# Mutating a nanobody against a Vibrio cystatin domain-containing protein

The target is a cystatin domain-containing protein from Vibrio, or possibly one domain of it.

Target sequence: MKKLLAVAALATLSLAGCATQSEPKQATSPICQNKMLAGGWQVAEMTPEVEKAVATLMDRMNTASPLKQVNEVRSQVVNGTNYAIEIELENGEIWHAIVYRNIRGDYMIDSVAKQGKLCS

Starting nanobody, numbered sequentially along the chain: QVQLQESGGGLVQAGGSLRLSCAASGFISILARDGWYRQAPGKEREFVAWIGAFDGTKYADSVKGRFTISRDNAKNTVYLQMNSLKPEDTAVYYCARTTPGYGGTIDYWGQGTQVTVSS

The two are predicted to dock like this:
């Protein structure tokens, strides 16, 4: 009597090879590099242009909660300027988004603001 | 520098009205939030109303429906219209401006204006 077949059940567990594919782990973003890269992202000063980028983000968010503070802004020079913004609302929520300012000074948001920190 | 100057306080009979003004000097953050606070003798300073950079308003329950906060951006001035005044509204009223900075806020306070409501 040989019961050698009990080991075959282990081969079927490999069918769940994508079971951990819920979300890719958040990788280090170029936006979040601590070193200045040529043409890369840099910590932005709180200037009138940065404030207008924050105001643009707040205007586009569907929230009744007022702005509490600006946690971080990073900028990237392109044909214009990208601002990566992290804000905190009075209700304790943290949101981030990218706001684009073209060379004429028009402010635009292409994507929906995301809840959570800009950089881990 | 930001300086805040309150005006419009005084003595008024119960049921009357007053309009407080808070003139701010200097160019200020477009993200600023403006508010009114009050302090009666022997009590802690308490919130009255604020107006945010993005048109939001909030009122203390004790003044809701009687007080209205508004702002004239061209004059850099914040107003508190106080109607149906009661003796318990007697206090020094302070205006305050809160500007967001990185990781925090910067608060500016006026010197206060006395409001006295007699019965």
């Amino acid at each position: 009597m040989k019961k050698l077949l009990a080991v075959a059940a282990l081969a079927t567990l490999s069918l769940a090879g994508c079971a951990t594919q819920s979300e890719p782990k958040q990788a280090t973003s170029p936006i979040c590099q601590n070193k200045m890269l040529a043409g890369g992202w840099q910590v932005a000063e709180m200037t009138p242009e940065v404030e207008k980028a924050v105001a643009t983000l707040m205007d586009r968010m569907n929230t009744a909660s007022p702005l509490k503070q600006v946690n971080e802004v990073r900028s990237q020079v392109v044909n214009g300027t990208n601002y990566a913004i992290e804000i905190e609302l009075e209700n304790g929520e943290i949101w981030h988004a990218i706001v684009y300012r073209n060379i004429r000074g028009d402010y635009m948001i292409d994507s929906v603001a995301k809840q959570g920190k800009l950089c881990s | 520098q930001v300086q805040l100057q309150e005006s419009g306080g005084g003595l008024v009979q119960a049921g009357g009205s007053l309009r407080l003004s808070c003139a701010a000097s200097g160019f200020i953050s477009i993200l600023a939030r403006d508010g009114w606070y009050r302090q009666a003798p022997g009590k802690e300073r308490e919130f009255v109303a604020w107006i945010g950079a993005f048109d939001g308003t909030k009122y203390a329950d004790s003044v809701k429906g009687r007080f209205t906060i508004s702002r004239d951006n061209a004059k850099n001035t914040v107003y508190l219209q106080m109607n149906s005044l009661k003796p318990e509204d007697t206090a020094v009223y302070y205006c305050a401006r809160t500007t967001p900075g990185y990781g925090g806020t910067i608060d500016y306070w006026g010197q206060g204006t006395q409001v006295t409501v007699s019965s």

All structures and changes in binding described here are computational predictions that no measurement has confirmed.

## Y102L

What happens when Tyr102, in the binder's CDR3 loop, becomes leucine?

Result: Predicted binding is improved, and this mutant becomes the working design. Tyrosine hydrogen-bonds to the backbone of target Ala44. Leucine gives up that residue but still lies against target Glu45, Met46, Val70, Glu72 and Val73. The methionine and valines make this patch partly hydrophobic, which may be why an aliphatic side chain can do without the bond.

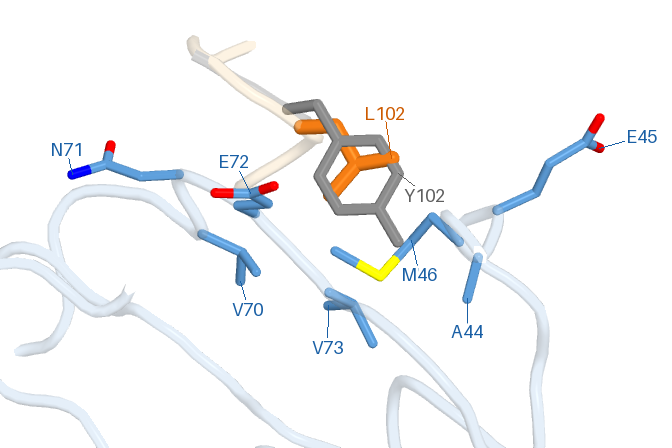
Y102L, with the old side chain in gray, the new one in orange and target residues including Ala44, Met46, Val70 and Val73 in blue. Here and below, any dashes link polar atoms that lie close in one sampled model; the discussion ignores those that don't recur across predictions.

## T98R and G104S

How does CDR3 respond to arginine in place of Thr98 and serine in place of Gly104?

Result: The pair is predicted to boost binding greatly, and both mutations are kept. Thr98 has no lasting contact, whereas the long, positive Arg98 forms a salt bridge with target Glu90. Ser104 only grazes target Lys68 and Gln69. Elsewhere, binder Arg33 settles against target Pro66, while binder Pro100 packs against target Lys68 and binder Thr105 bonds to that lysine's backbone. The gain may reflect this broader fit, and neither mutation can be credited alone.

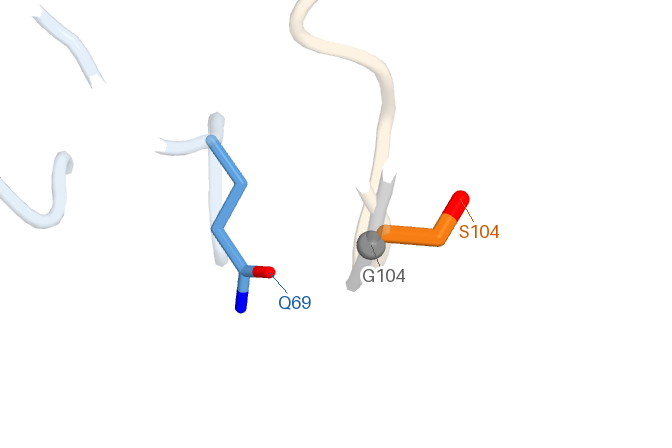
G104S beside target Gln69.

## P100N

Does it matter if asparagine replaces Pro100 in CDR3?

Result: The mutant comes out behind in the prediction, so proline stays. Pro100 rests on target Leu67 and Lys68, while asparagine instead bonds to the backbone of target Val70. Binder Gly103 gains a backbone bond with target Asn71, but binder Gly101 loses its bond with target Val70, and the binder's Arg98 salt bridge also goes. Proline's rigid ring probably helps hold the loop in register.

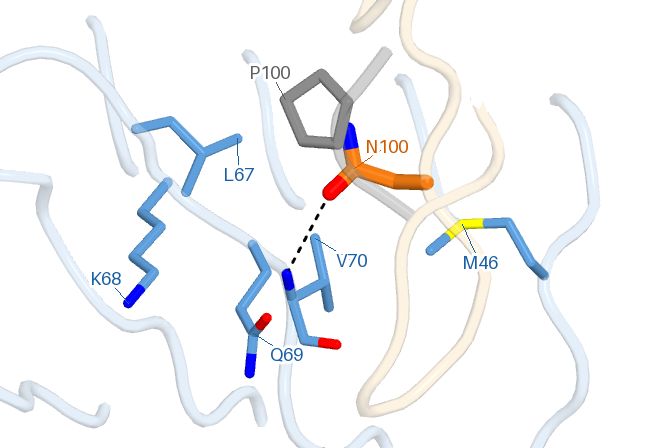
P100N near target Leu67, Lys68 and Val70.

## S29N, W50F and G103S

What follows from changing all three binder loops, with asparagine at 29, phenylalanine at 50 and serine at 103?

Result: Predicted binding is sharply reduced, and the mutant is dropped. In the working design, Ser29 hydrogen-bonds to target Glu51, Trp50 brushes target Pro66, and Gly103 pairs its backbone with target Val70. The mutant cannot be placed reliably on the target, so its contacts are unknown and no single mutation can be blamed.

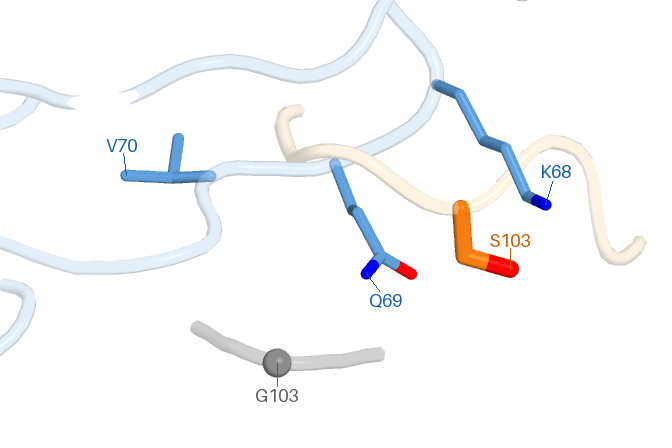
G103S, laid onto the working design's pose, with target Lys68, Gln69 and Val70.

## G56K and S104Y

What do two larger side chains do, lysine at 56 in CDR2 and tyrosine at 104 in CDR3?

Result: The combination is computed to be favorable and joins the working design. Lys56 reaches the backbone of target Thr63, forming a hydrogen bond where glycine had no steady contact. Tyr104, like serine, only skims target Lys68 and Gln69. Binder Arg33 gains a bond to the backbone of target Leu67, binder Phe54 trades target Met58 for Asp59, and binder Ile30 loses its backbone bond to target Glu51. The new bonds may outweigh the losses, though the two mutations' effects cannot be separated.

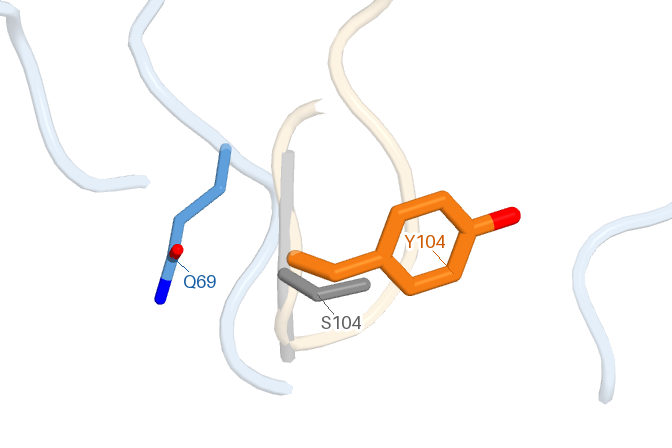
S104Y next to target Gln69.

## T105S

What is the effect of removing one methyl group, turning the binder's Thr105 into serine?

Result: The mutation is predicted to diminish binding and is not kept. Threonine hydrogen-bonds to the backbone of target Lys68, but serine, despite its hydroxyl, makes only glancing contact. Binder Arg33 also loses its bond to target Leu67, and binder Pro100 leaves target Lys68. Threonine's branch plausibly orients the hydroxyl and steadies the surrounding loop.

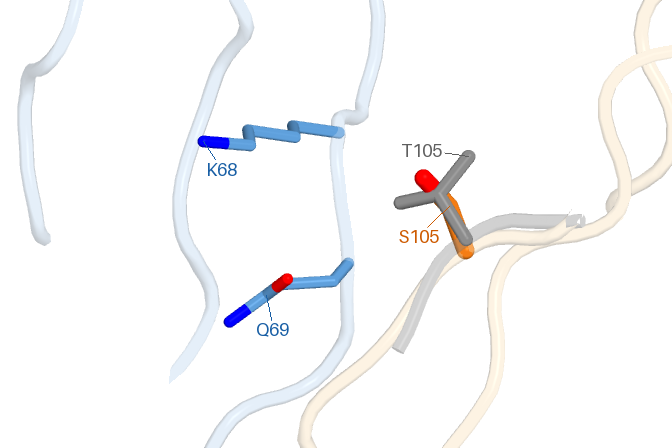
T105S with target Lys68 and Gln69.

## T105S and D107T

How does the same serine fare when binder Asp107 also becomes threonine?

Result: This pair is computed to be unfavorable, leaving the working design as it is. Neither residue at 107 holds a contact with the target. The losses seen with T105S alone recur, and a new contact between binder Leu102 and target Glu45 apparently does not make up for them.

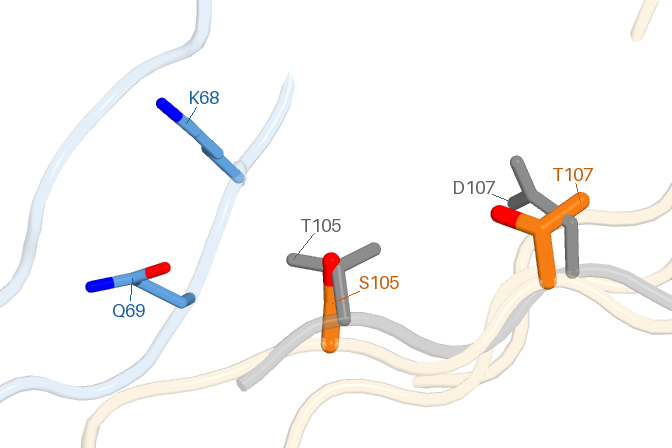
T105S and D107T, shown with target Lys68 and Gln69.

## A53L, G101L and T105S

And if T105S comes with leucines at 53 in CDR2 and 101 in CDR3?

Result: Predicted binding is essentially unchanged, and the mutant is not adopted. Leu53 reaches target Ala55 and Met58, which alanine does not, and Leu101 preserves glycine's backbone bond with target Val70. Ser105 again lacks the bond to target Lys68, and binder Leu102 loses touch with target Met46. Since T105S alone is unfavorable in the prediction, the leucines may be offsetting its cost.

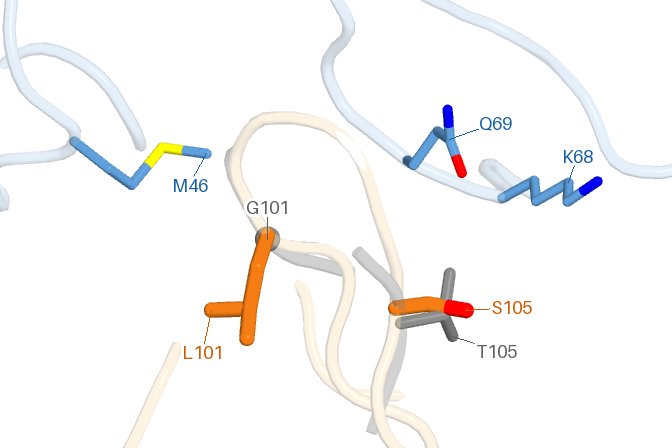
G101L and T105S with target Met46, Lys68 and Gln69.

## F54Y and L102Y

What comes of placing tyrosine at both binder positions 54 and 102?

Result: The pair is predicted to be neutral, so Phe54 and Leu102 remain. Tyr54 lies on target Ala55 and Asp59 just as phenylalanine does. Tyr102 restores the bond to target Ala44, and binder Ile30 regains its bond to target Glu51 and meets target Pro48. More contacts do not guarantee a better prediction. Leucine earlier beat tyrosine at 102, so F54Y or the intervening mutations may compensate here.

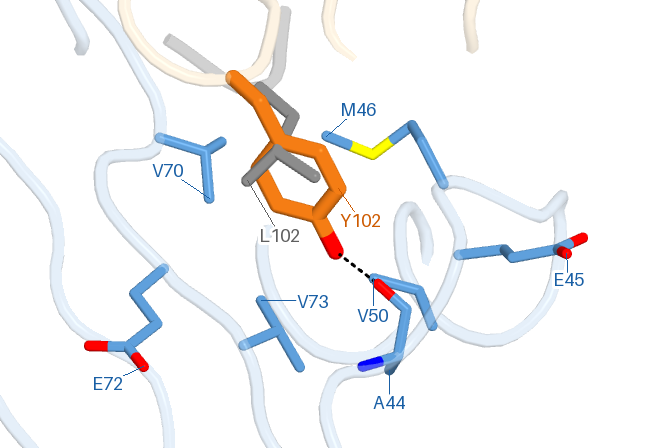
L102Y among target residues including Ala44, Met46, Val70 and Val73.

## L31T

How does the binder respond when Leu31 in CDR1 becomes threonine?

Result: The mutation is predicted to be strongly deleterious, and leucine is retained. Leu31 spans target Glu51, Val54 and Ala55 on a helix and Leu67 on a loop. The shorter, more polar threonine reaches only the first two. Binder Arg33 loses its bond to target Leu67, and binder Pro100 parts from target Lys68, suggesting that Leu31 is a hydrophobic anchor on which other contacts depend.

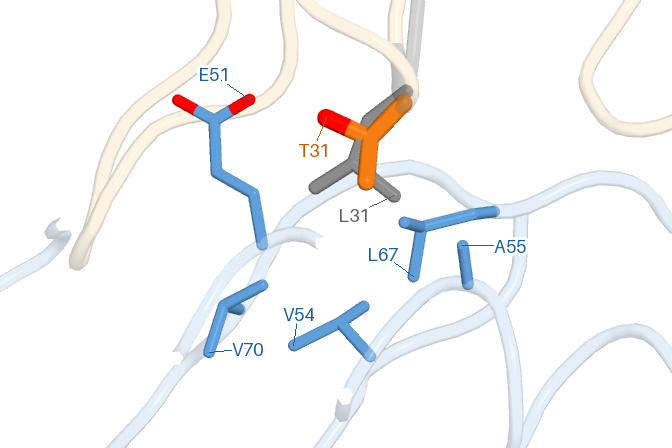
L31T facing target Glu51, Val54, Ala55 and Leu67.

## I28T, A53L and G101L

What if the leucines at binder positions 53 and 101 are combined with threonine in place of Ile28?

Result: The mutant comes out ahead in the prediction, and all three mutations enter the working design. Position 28 has no stable target contact before or after, and Leu101 maintains the backbone bond with target Val70. Leu53 again adds hydrophobic packing on target Ala55 and Met58, this time with binder Thr105 intact. That packing is a plausible source of the gain, although no mutant isolates it.

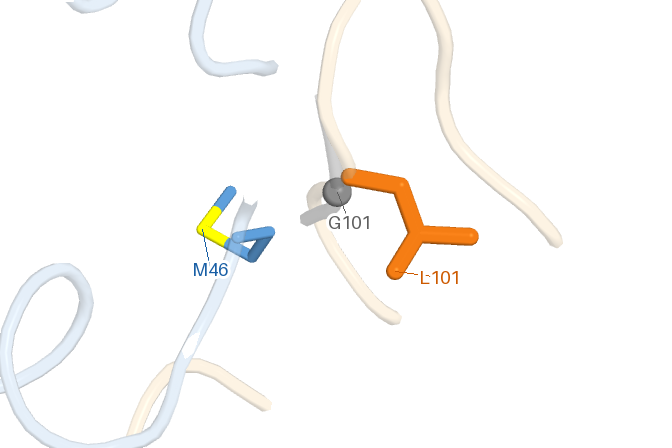
G101L beside target Met46.

## R98V

What happens if valine takes the place of the binder's Arg98?

Result: Predicted binding stays about level, and the working design keeps arginine. Valine forfeits the salt bridge with target Glu90 and forms no contact in its place. The bridge therefore seems dispensable here, perhaps because binder Arg33 also pairs with that glutamate. This cautions against attributing the earlier gain from T98R and G104S to the bridge alone.

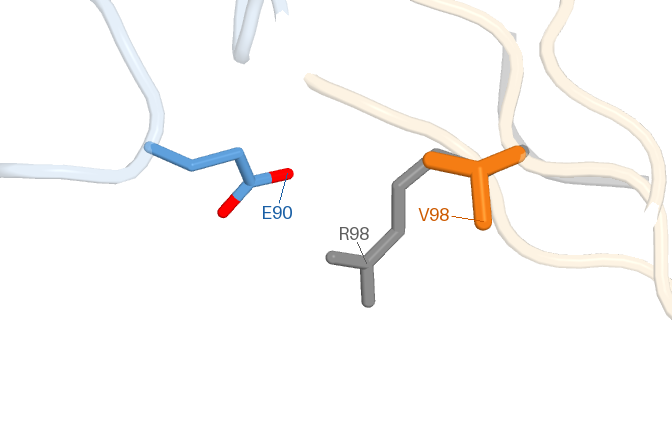
R98V with target Glu90.

## L102I

Does the target distinguish leucine from its isomer isoleucine at binder position 102?

Result: The swap is computed to be neutral, and leucine stays. Both side chains lie against target Met46 and Val70, with isoleucine exchanging target Glu72 for Glu45 and Val73. The patch appears to accept either aliphatic shape.

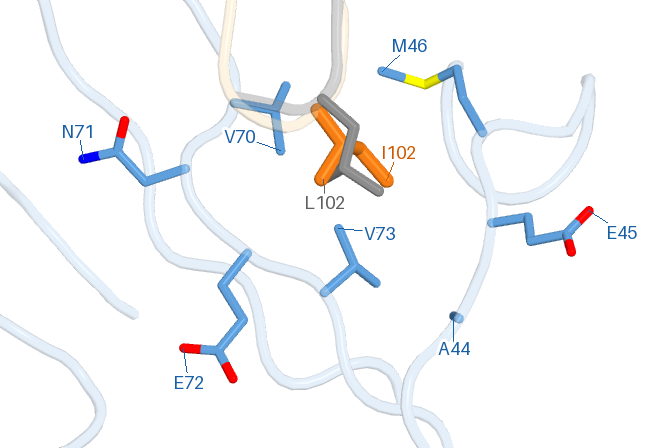
L102I near target Glu45, Met46, Val70, Glu72 and Val73.

## L31H, L101Y and L102Y

How does the binder fare when three leucines give way to rings, histidine at 31 and tyrosines at 101 and 102?

Result: The mutant falls far behind in the prediction and is set aside. His31 keeps leucine's partners and adds a bond to the backbone of target Glu51. Tyr101 gains contact with target Met46, and Tyr102 bonds to target Ala44, while binder Arg33 loses its bond to target Leu67. These contacts do not readily explain so large a drop. Burying a polar group at 31 may be costly, consistent with L31T, but the tyrosines could also contribute.

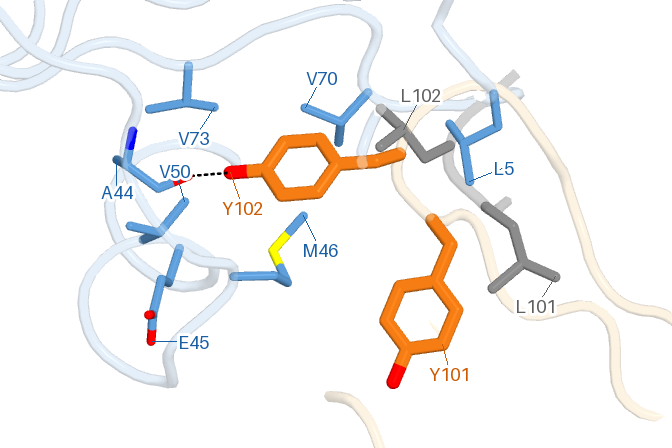
L101Y and L102Y with target residues including Ala44, Met46 and Val70.

## T28I and L53I

What is the effect of isoleucine at both binder positions 28 and 53?

Result: Predicted binding is effectively unchanged, so Thr28 and Leu53 are kept. Residue 28 still has no steady partner, and Ile53 covers target Ala55 and Met58 as leucine does. This suggests that I28T matters little and that either hydrophobic side chain serves at 53.

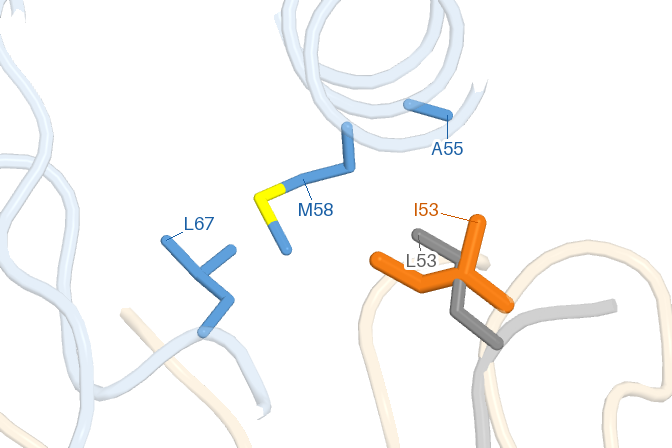
L53I with target Ala55, Met58 and Leu67.

## W50L, L102I and G103D

What happens when the binder takes leucine at 50, isoleucine at 102 and aspartate at 103?

Result: Together they are predicted to diminish binding, and none is carried forward. Leu50 loses tryptophan's contact with target Pro66. Ile102 still meets target Met46 and Val70, and Asp103 retains the backbone bond with that valine. Because L102I alone is predicted to be neutral, the lost aromatic packing or the new charge at 103 is the likelier cause.

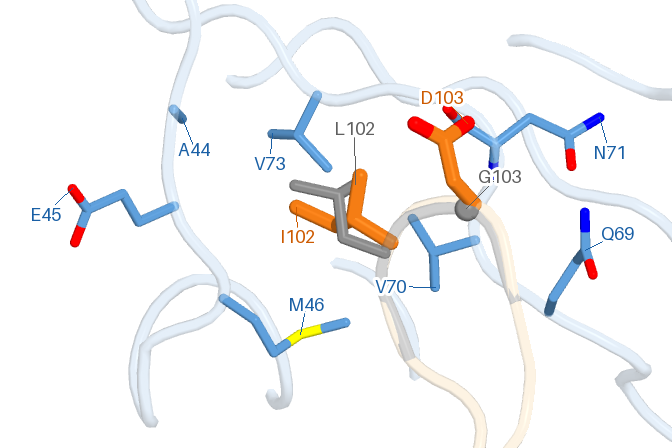
L102I and G103D near target Met46, Gln69, Val70 and Asn71.

## The resulting design

The best design overall carries I28T, A53L, G56K, T98R, G101L, Y102L and G104Y, the last by way of serine. Its predicted binding is greatly improved over the start, and its interface is modelled with confidence.

Final sequence: QVQLQESGGGLVQAGGSLRLSCAASGFTSILARDGWYRQAPGKEREFVAWIGLFDKTKYADSVKGRFTISRDNAKNTVYLQMNSLKPEDTAVYYCARRTPLLGYTIDYWGQGTQVTVSS

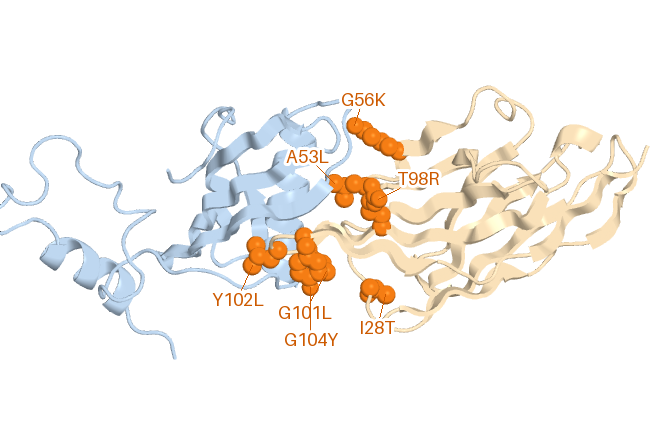
The whole final complex, with the target in pale blue, the binder in pale orange and side chains that differ from the start as orange spheres.

## What this target wants from a binder

Along the target helix, the predictions favor hydrophobic coverage. Binder Leu31 is the clearest requirement, linking target Val54 and Ala55 with Leu67. Leucine or isoleucine at binder position 53 covers target Ala55 and Met58, with an aromatic ring at 54 alongside. Binder Ser29 bonds to target Glu51, and binder Trp50 rests on target Pro66.

Along the target strand, the predictions favor a CDR3 that holds its backbone hydrogen bonds: binder positions 101 and 103 with target Val70, and binder Thr105 with target Lys68. Proline suits binder position 100, and leucine or isoleucine suits 102. Binder Arg33 ties together target Pro66, Leu67 and Glu90, while a second salt bridge from binder position 98 appears optional.

The predictions disfavor a polar residue at binder position 31, asparagine at 100 and serine at 105. Shrinking binder Trp50 and adding a side chain at binder Gly103 also look risky, though they are only ever tried together and alongside other mutations. Extra hydrogen bonds alone are no sure route to better predicted binding.